# A minibinder against a Roadblock/LAMTOR2 domain

The target was a Roadblock/LAMTOR2 domain-containing protein from Gammaproteobacteria.

Target sequence: MSAIEIEQQLEQLCNVSEDLLLCMVVSSDGLVIAHHGSVSEPDLFGAYFFELKVVCEKIIAELDCDGVSEIFIRSRNGAVTLFPINGKGYLACLSSARINAGKVQMLAWKYVNKISGLL

Starting binder: GYTKEEGVEKLVEYVEEYGGDFGDRLREVIELVIDVLFDDYENPTQEDIEEIAKIAANLLDDPDEPYEDKTEEEVYEIIKTAIEEVLEENANQ

Here is the predicted structure of the unmutated complex.
Amino acid sequence: MSAIEIEQQLEQLCNVSEDLLLCMVVSSDGLVIAHHGSVSEPDLFGAYFFELKVVCEKIIAELDCDGVSEIFIRSRNGAVTLFPINGKGYLACLSSARINAGKVQMLAWKYVNKISGLL
Amino acid sequence: GYTKEEGVEKLVEYVEEYGGDFGDRLREVIELVIDVLFDDYENPTQEDIEEIAKIAANLLDDPDEPYEDKTEEEVYEIIKTAIEEVLEENANQ
């Protein structure tokens, strides 16, 4: 288990921009493997992200699609994005509205690939 | 290698050469692509280039000014090819 190495990758991701407020890797079963950023109850967010993933996977399966490629929730002040890590878990990013969502997608691709090798 | 400004100019040039006018958003999207590729990717793989090109093609899809003469797949191929050219030239500088 490379939780320390995964946290180092999350720190690097969050350091790209001050607008990346929290980055977290959650297992397929909803357990928080690592996180970086200020959060008082990381296990609660892990559980929320797991529930969200399960619902989204059910919706996509009903449409006969080839799985969830990403989940994006936009609000006026920020966004949450979930990216699957090859069946091993999910990378979750909480960002402010100031960072471009496309930039988050491009950066997440890099870090999903790095983290996949650590899981 | 290229500065970011040089990279942006070359990528815009290739995208317009291959696909013509993409509207007002082209430069904005290209600046994002170059910013990420030059600052945050050390040695992008072919798979990395393909994913970045897919994201860029989606960002260029403006609901107010949709592509009239190109499919999303055609736009993706244009951007992917242009990125490959710029990265090859950047590595040879």

All structures and binding outcomes described here were predicted by computation, and none was measured in an experiment.

## The contact faces of binder helices 2 and 3

The binder with Leu32→Gln + Asp35→Glu was predicted to underperform the starting design, which remained the current lead. Both helix 2 positions kept their partners: Gln32 lay against target Asn100 as leucine had, and Glu35 retained the salt bridge to target Lys103. The contacts therefore did not explain the loss.

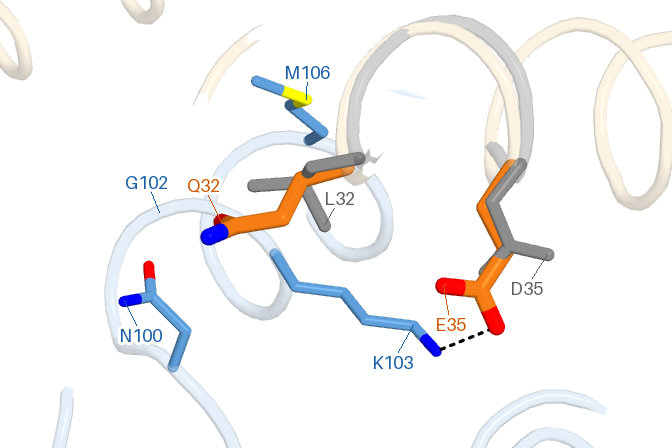
Leu32→Gln + Asp35→Glu, with old side chains in gray, new ones in orange, and target Asn100, Gly102, Lys103 and Met106 in blue. In every panel, a dashed line is a polar contact in that particular model; the text counts only contacts that most of the models share.

The Lys54→Glu + Ile55→Leu variant was modelled as binding far less tightly than the current lead. In helix 3, Lys54 had made no lasting contact, whereas Ile55 had rested on target Gln105 and Met106. The variant could not be placed reliably. Leucine's different branching may have spoiled the fit, although the charge reversal beside it could also have contributed.

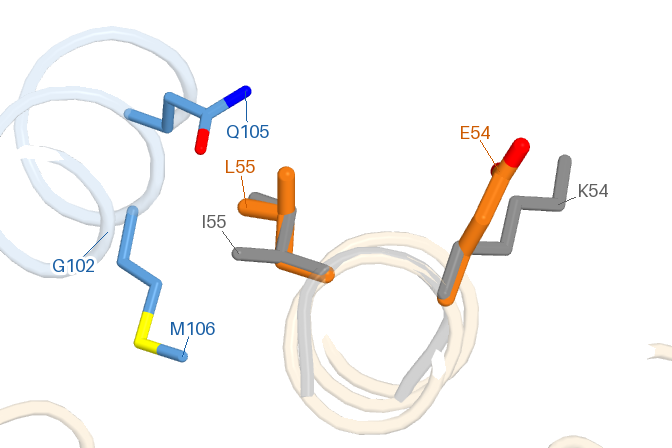
Lys54→Glu + Ile55→Leu, overlaid on the earlier pose near target Gly102, Gln105 and Met106.

With Leu32→Val + Ile55→Thr, engagement was expected to be greatly impaired. Leu32 had touched target Asn100, and Ile55 target Gln105 and Met106, but no dependable binding arrangement remained. Both replacements were smaller and threonine added a hydroxyl, so lost nonpolar packing was a plausible cause.

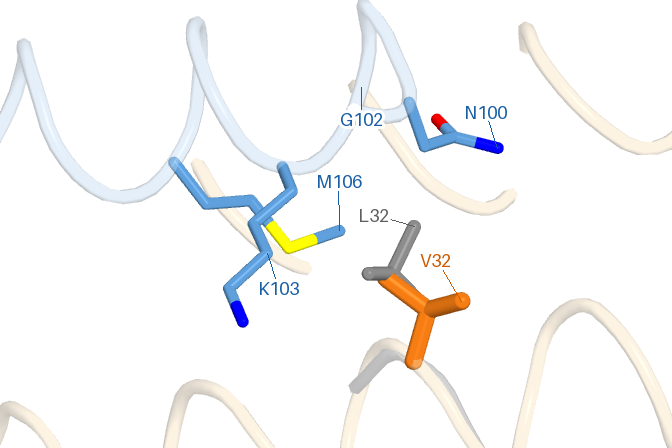
Leu32→Val, superimposed on the earlier pose beside target Asn100, Gly102, Lys103 and Met106.

The binder with Glu42→Trp + Asp48→Leu fell far short of the current lead in the prediction. Loop residue Glu42 had no regular partner, but Asp48 had hydrogen-bonded to target Trp109, which a leucine side chain cannot do. With the variant's placement uncertain, that loss could not be separated from the effect of a bulky tryptophan in the loop.

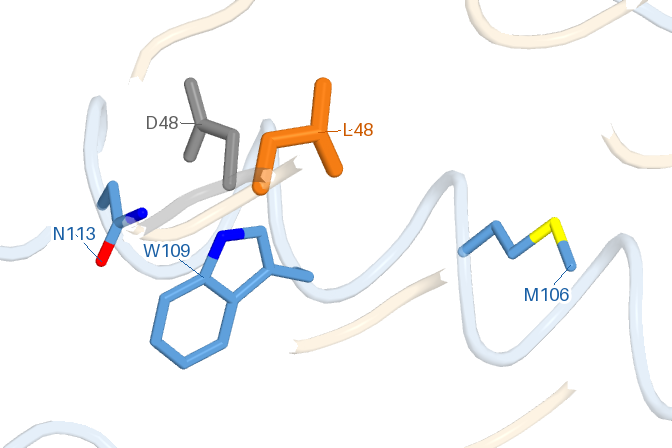
Asp48→Leu, laid onto the earlier pose with target Met106, Trp109 and Asn113.

The Leu32→Glu + Val36→Glu variant was computed to bind much less tightly than the current lead. Leu32 had met target Asn100, and Val36 had sat against target Lys103 and Met106. The variant found no convincing position. Despite the nearby lysine, putting carboxylates against the nonpolar methionine probably cost too much in lost hydration.

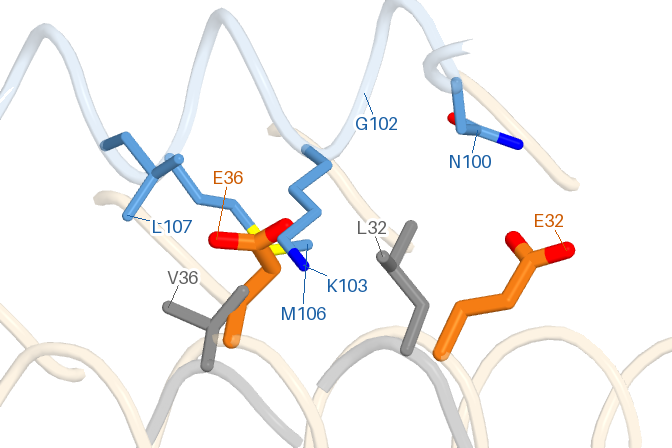
Leu32→Glu + Val36→Glu, overlaid on the earlier pose by target Asn100, Lys103, Met106 and Leu107.

When the binder took on Asp35→Ala + Leu59→Tyr, its predicted engagement dropped sharply. Asp35 had formed the salt bridge to target Lys103, and Leu59 had covered target Gly102. Alanine removed the charge, and tyrosine may have been too large for a close approach to the glycine. The modelled complex was too uncertain to distinguish these explanations.

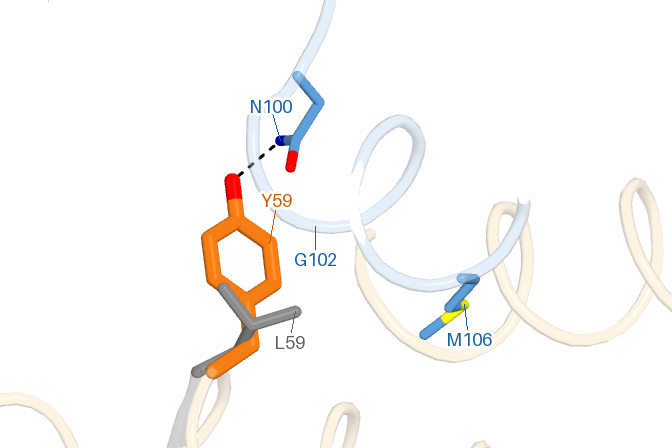
Leu59→Tyr with target Asn100, Gly102 and Met106.

## Binder position 32 and the surface around target Met106

The binder with Tyr2→Met + Leu32→Ile was predicted to outbind the current lead and replaced it, carrying both edits forward. Leu32 had reached only target Asn100, whereas Ile32 also met Lys103 and Met106. Binder Ile55 additionally gained contact with target Gly102. Position 2 had no persistent contact before or after, so a better fit of the β-branched isoleucine was the likelier explanation, though neither edit was tested alone.

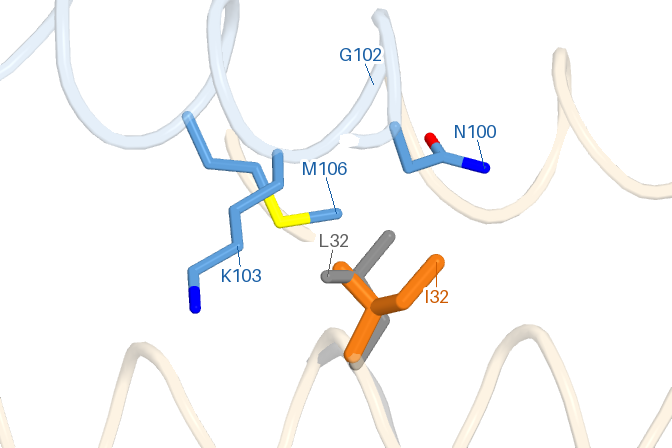
Leu32→Ile beside target Asn100, Gly102, Lys103 and Met106.

The Ile32→Gln + Ile55→Gly variant was expected to bind far less tightly than the current lead. The two isoleucines had converged on target Met106 from different helices, and without them no clear binding mode emerged. Glutamine made one site polar, while glycine removed the other side chain and may have destabilized helix 3.

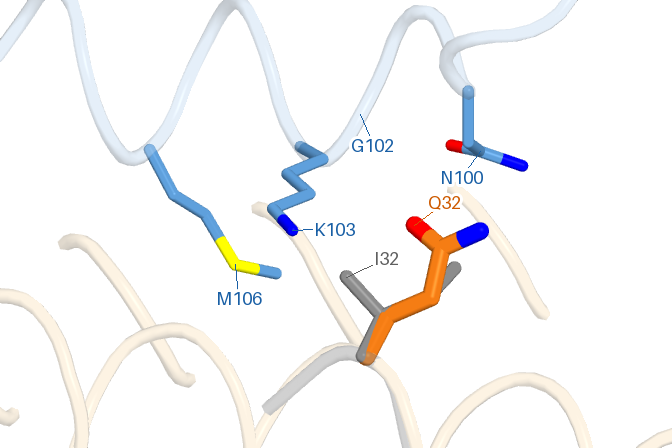
Ile32→Gln, superimposed on the earlier pose near target Asn100, Gly102, Lys103 and Met106.

With Ile32→Gln + Ile52→Val, modelled engagement was severely impaired. Gln32 still touched target Asn100 and Met106, but exchanged packing against Lys103 for a hydrogen bond to its backbone. Val52, like Ile52, contacted target Met106.

Farther away, binder Asp40 and Tyr41 lost their backbone-mediated hydrogen bonds with target Lys110, and Tyr41 traded packing on target Trp109 for a hydrogen bond. New salt bridges joined binder Asp40 to target Lys103 and binder Asp48 to target Lys110. These polar gains apparently did not make up for the original fit.

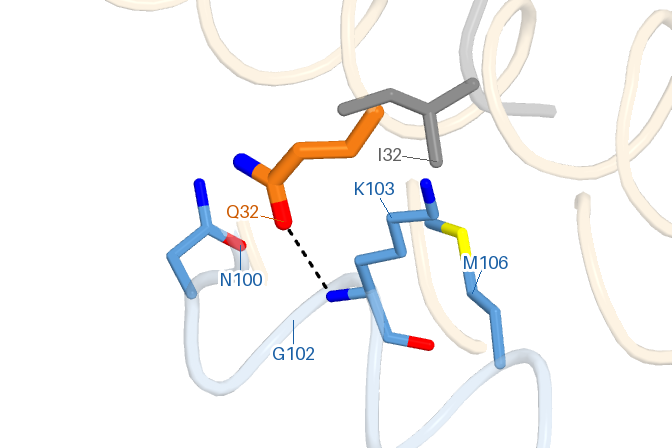
Ile32→Gln with target Asn100, Gly102, Lys103 and Met106.

## The binder's Tyr41 loop and its flanking helices

The binder with Tyr41→Lys + Glu51→Phe was predicted to underperform the current lead by a wide margin. Tyr41 had hydrogen-bonded to the target backbone at Met106 and Lys110 and leaned on Trp109 and Lys110, while Lys41 held no lasting contact. Phe51 touched target Trp109 as glutamate had.

Helix 2 contacts also shifted. Binder Asp40 left target Val16 and Leu107 to pack and form a salt bridge with Lys110, binder Asp39 picked up Val16, and binder Val36 lost target Lys103. The pattern suggested that the tyrosine had anchored this end of the interface.

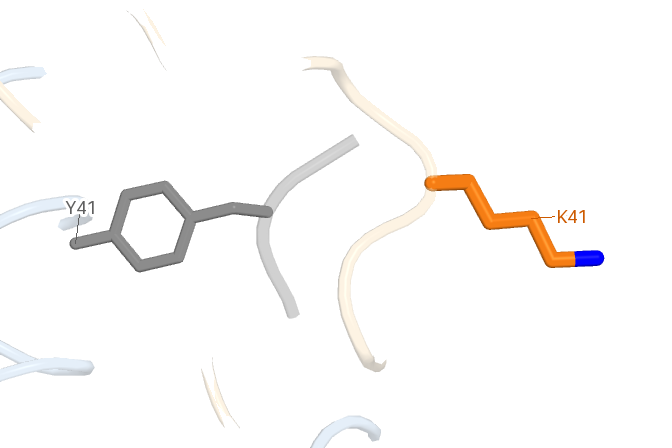
Tyr41→Lys, with the old binder laid onto the new pose and no target residue close enough to draw.

The Ile52→Val + Ile55→Tyr variant was computed to bind much more weakly than the current lead. Both isoleucines had contacted target Met106, with Ile55 also spanning target Gly102 and Gln105. No trustworthy complex was obtained. Valine may have left a gap while tyrosine crowded the target helix.

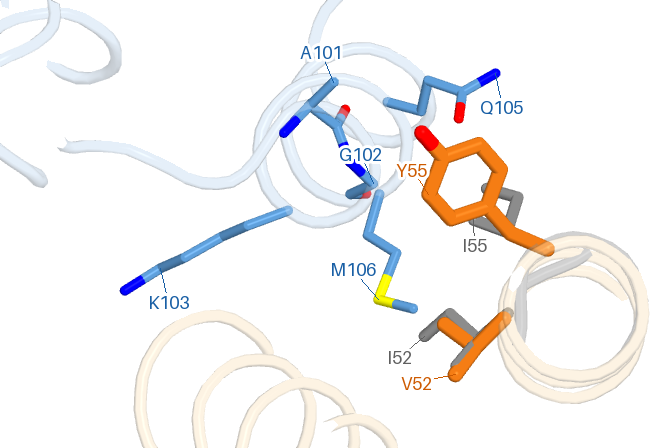
Ile52→Val + Ile55→Tyr, overlaid on the earlier pose by target Gly102, Gln105 and Met106.

When the binder took on Asp48→Asn + Ile55→Trp, its expected engagement fell steeply. Asparagine could in principle have kept Asp48's hydrogen bond to target Trp109, but tryptophan was probably hard to accommodate where Ile55 had met target Gly102, Gln105 and Met106. The variant's placement was too doubtful to confirm either idea.

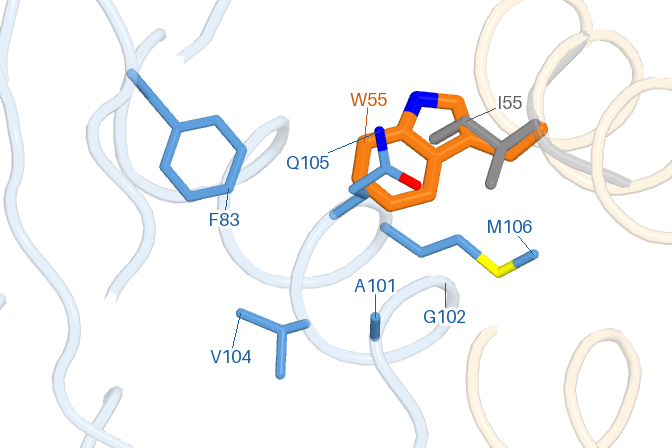
Ile55→Trp, laid onto the earlier pose among target Phe83, Gly102, Gln105 and Met106.

The binder with Ile32→Phe + Tyr41→Phe was modelled as far weaker than the current lead, with no settled position on the target. Phe41 kept the ring but lacked the hydroxyl, a likely participant in Tyr41's hydrogen bonding to the target backbone. Phe32 may also have overfilled isoleucine's space beside target Asn100, Lys103 and Met106.

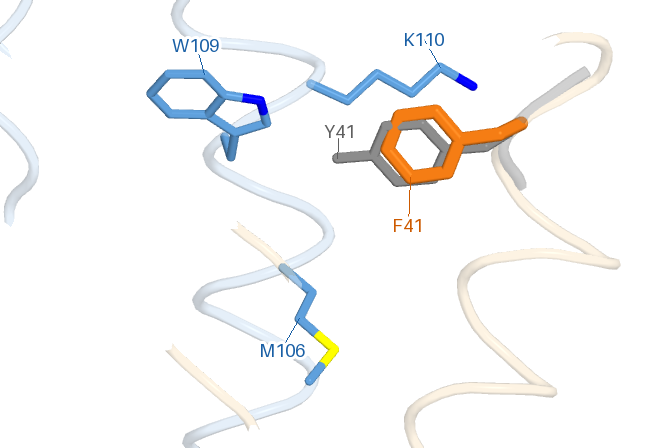
Tyr41→Phe, superimposed on the earlier pose with target Met106, Trp109 and Lys110.

The Asp48→Ser + Ile55→Tyr variant was predicted to bind far less tightly than the current lead, and its contacts could not be assigned reliably. Serine may have been too short to reach target Trp109 as aspartate had. Once again, an aromatic ring replaced the compact isoleucine facing target Gly102, Gln105 and Met106.

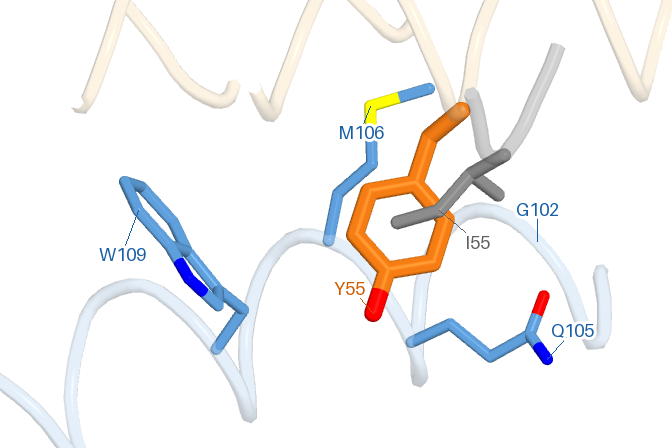
Ile55→Tyr with target Gly102, Gln105, Met106 and Trp109.

With Asp35→Tyr + Glu51→Leu, computed engagement was greatly impaired. Asp35 had faced target Lys103, and Glu51 had lain along target Trp109. The variant had no well-defined complex to explain the loss, though these acids may have supplied useful attraction to a lysine-bearing surface.

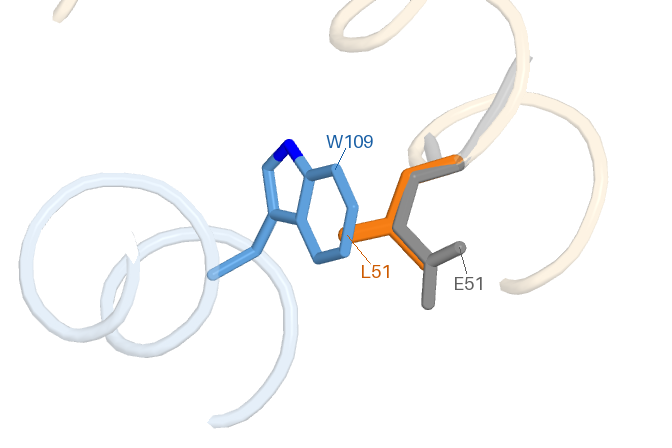
Glu51→Leu, overlaid on the earlier pose beside target Trp109.

## Binder position 40 and the rim of the interface

The binder with Asp40→Val + Lys70→Pro was predicted to outbind the current lead, and both edits were carried forward. Val40 preserved aspartate's contacts with target Val16 and Leu107 and its backbone hydrogen bond to Lys110, and added packing against that lysine. A small hydrophobic side chain plausibly suited this nonpolar patch better than a carboxylate. Loop position 70 made no regular contact in either form, but an indirect benefit from proline could not be excluded.

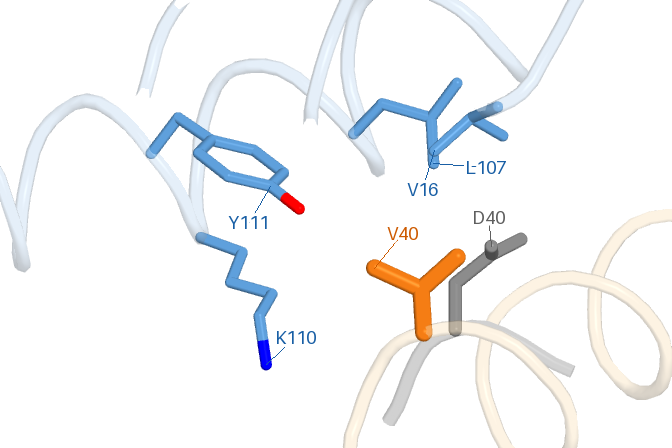
Asp40→Val among target Val16, Leu107, Lys110 and Tyr111.

The Ile32→Met + Val40→Met variant was expected to bind much less tightly than the current lead. Ile32 had fitted against target Asn100, Lys103 and Met106, and Val40 against target Val16, Leu107 and Lys110. The methionines gave no credible placement, suggesting that hydrophobicity was not enough and that at least one site needed a compact, branched shape.

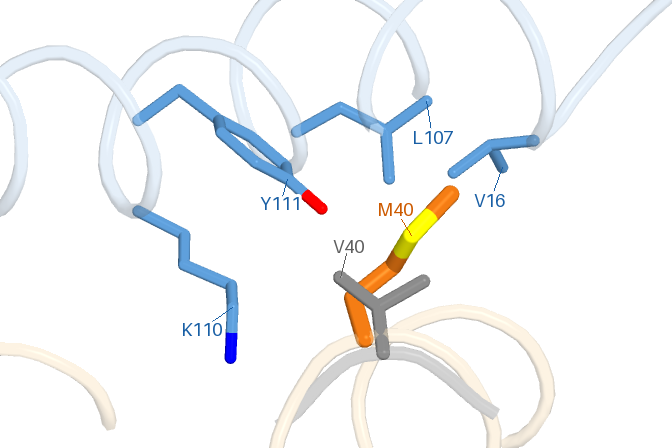
Val40→Met, laid onto the earlier pose near target Val16, Leu107, Lys110 and Tyr111.

When the binder took on Asp35→Tyr + Glu47→Leu, its predicted engagement was severely impaired. In the current lead, Asp35 only grazed target Lys103 and Glu47 only brushed target Trp109. Such faint contacts did not explain why the variant lacked a reliable binding mode, although the loss of two negative charges may have mattered.

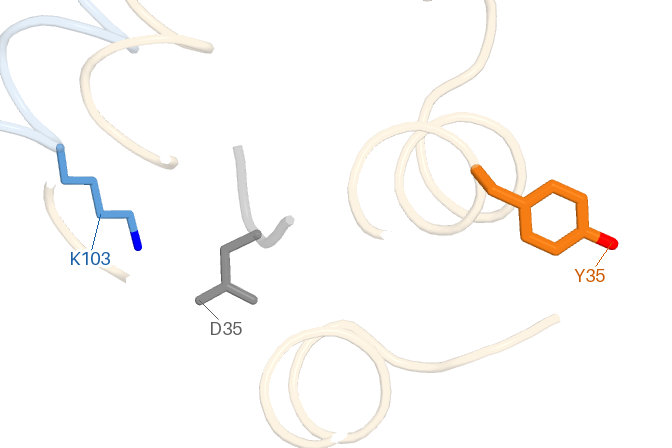
Asp35→Tyr, superimposed on the earlier pose beside target Lys103.

## The interface as a whole

The best design carried Tyr2→Met + Leu32→Ile + Asp40→Val + Lys70→Pro. It was predicted to bind far better than the starting design, and its interface was modelled with confidence.

Final binder: GMTKEEGVEKLVEYVEEYGGDFGDRLREVIEIVIDVLFDVYENPTQEDIEEIAKIAANLLDDPDEPYEDPTEEEVYEIIKTAIEEVLEENANQ

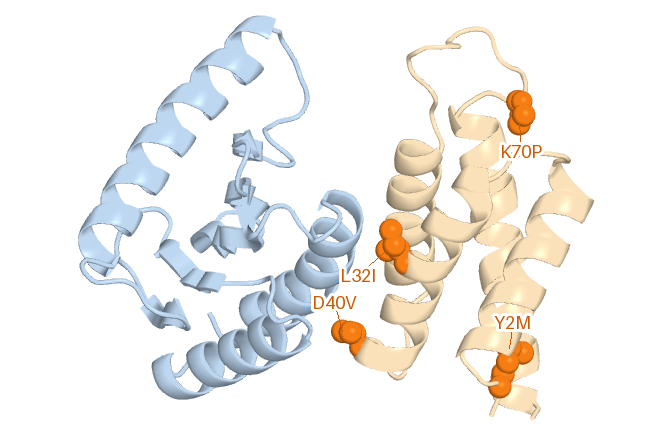
The final complex, with the target in pale blue, the binder in pale orange and side chains that differ from the start as orange spheres.

The predictions favored a closely fitted aliphatic cluster around target Met106, formed by binder Ile32, Val33, Val36, Ile52 and Ile55. Beside it, binder Leu59 covered target Gly102, and binder Val40 met target Val16, Leu107 and Lys110. Both improvements introduced a β-branched hydrophobic residue, isoleucine at 32 or valine at 40, that added packing while preserving existing contacts.

Around that core, the favored binder kept Tyr41 for its ring and its hydrogen bonds to the target backbone, Asp48 as a hydrogen-bond acceptor for target Trp109, and acidic residues at 35, 47 and 51 near target Lys103 and Trp109.

The predictions disfavored variants with polar or charged residues in the aliphatic cluster, aromatic rings at binder positions 32, 55 or 59, methionines at 32 and 40 together, or replacements for Tyr41 or Asp48. Every variant that altered Ile55, even to leucine, was predicted to be far weaker. Because all edits came in pairs, these preferences remained inferences for any single position.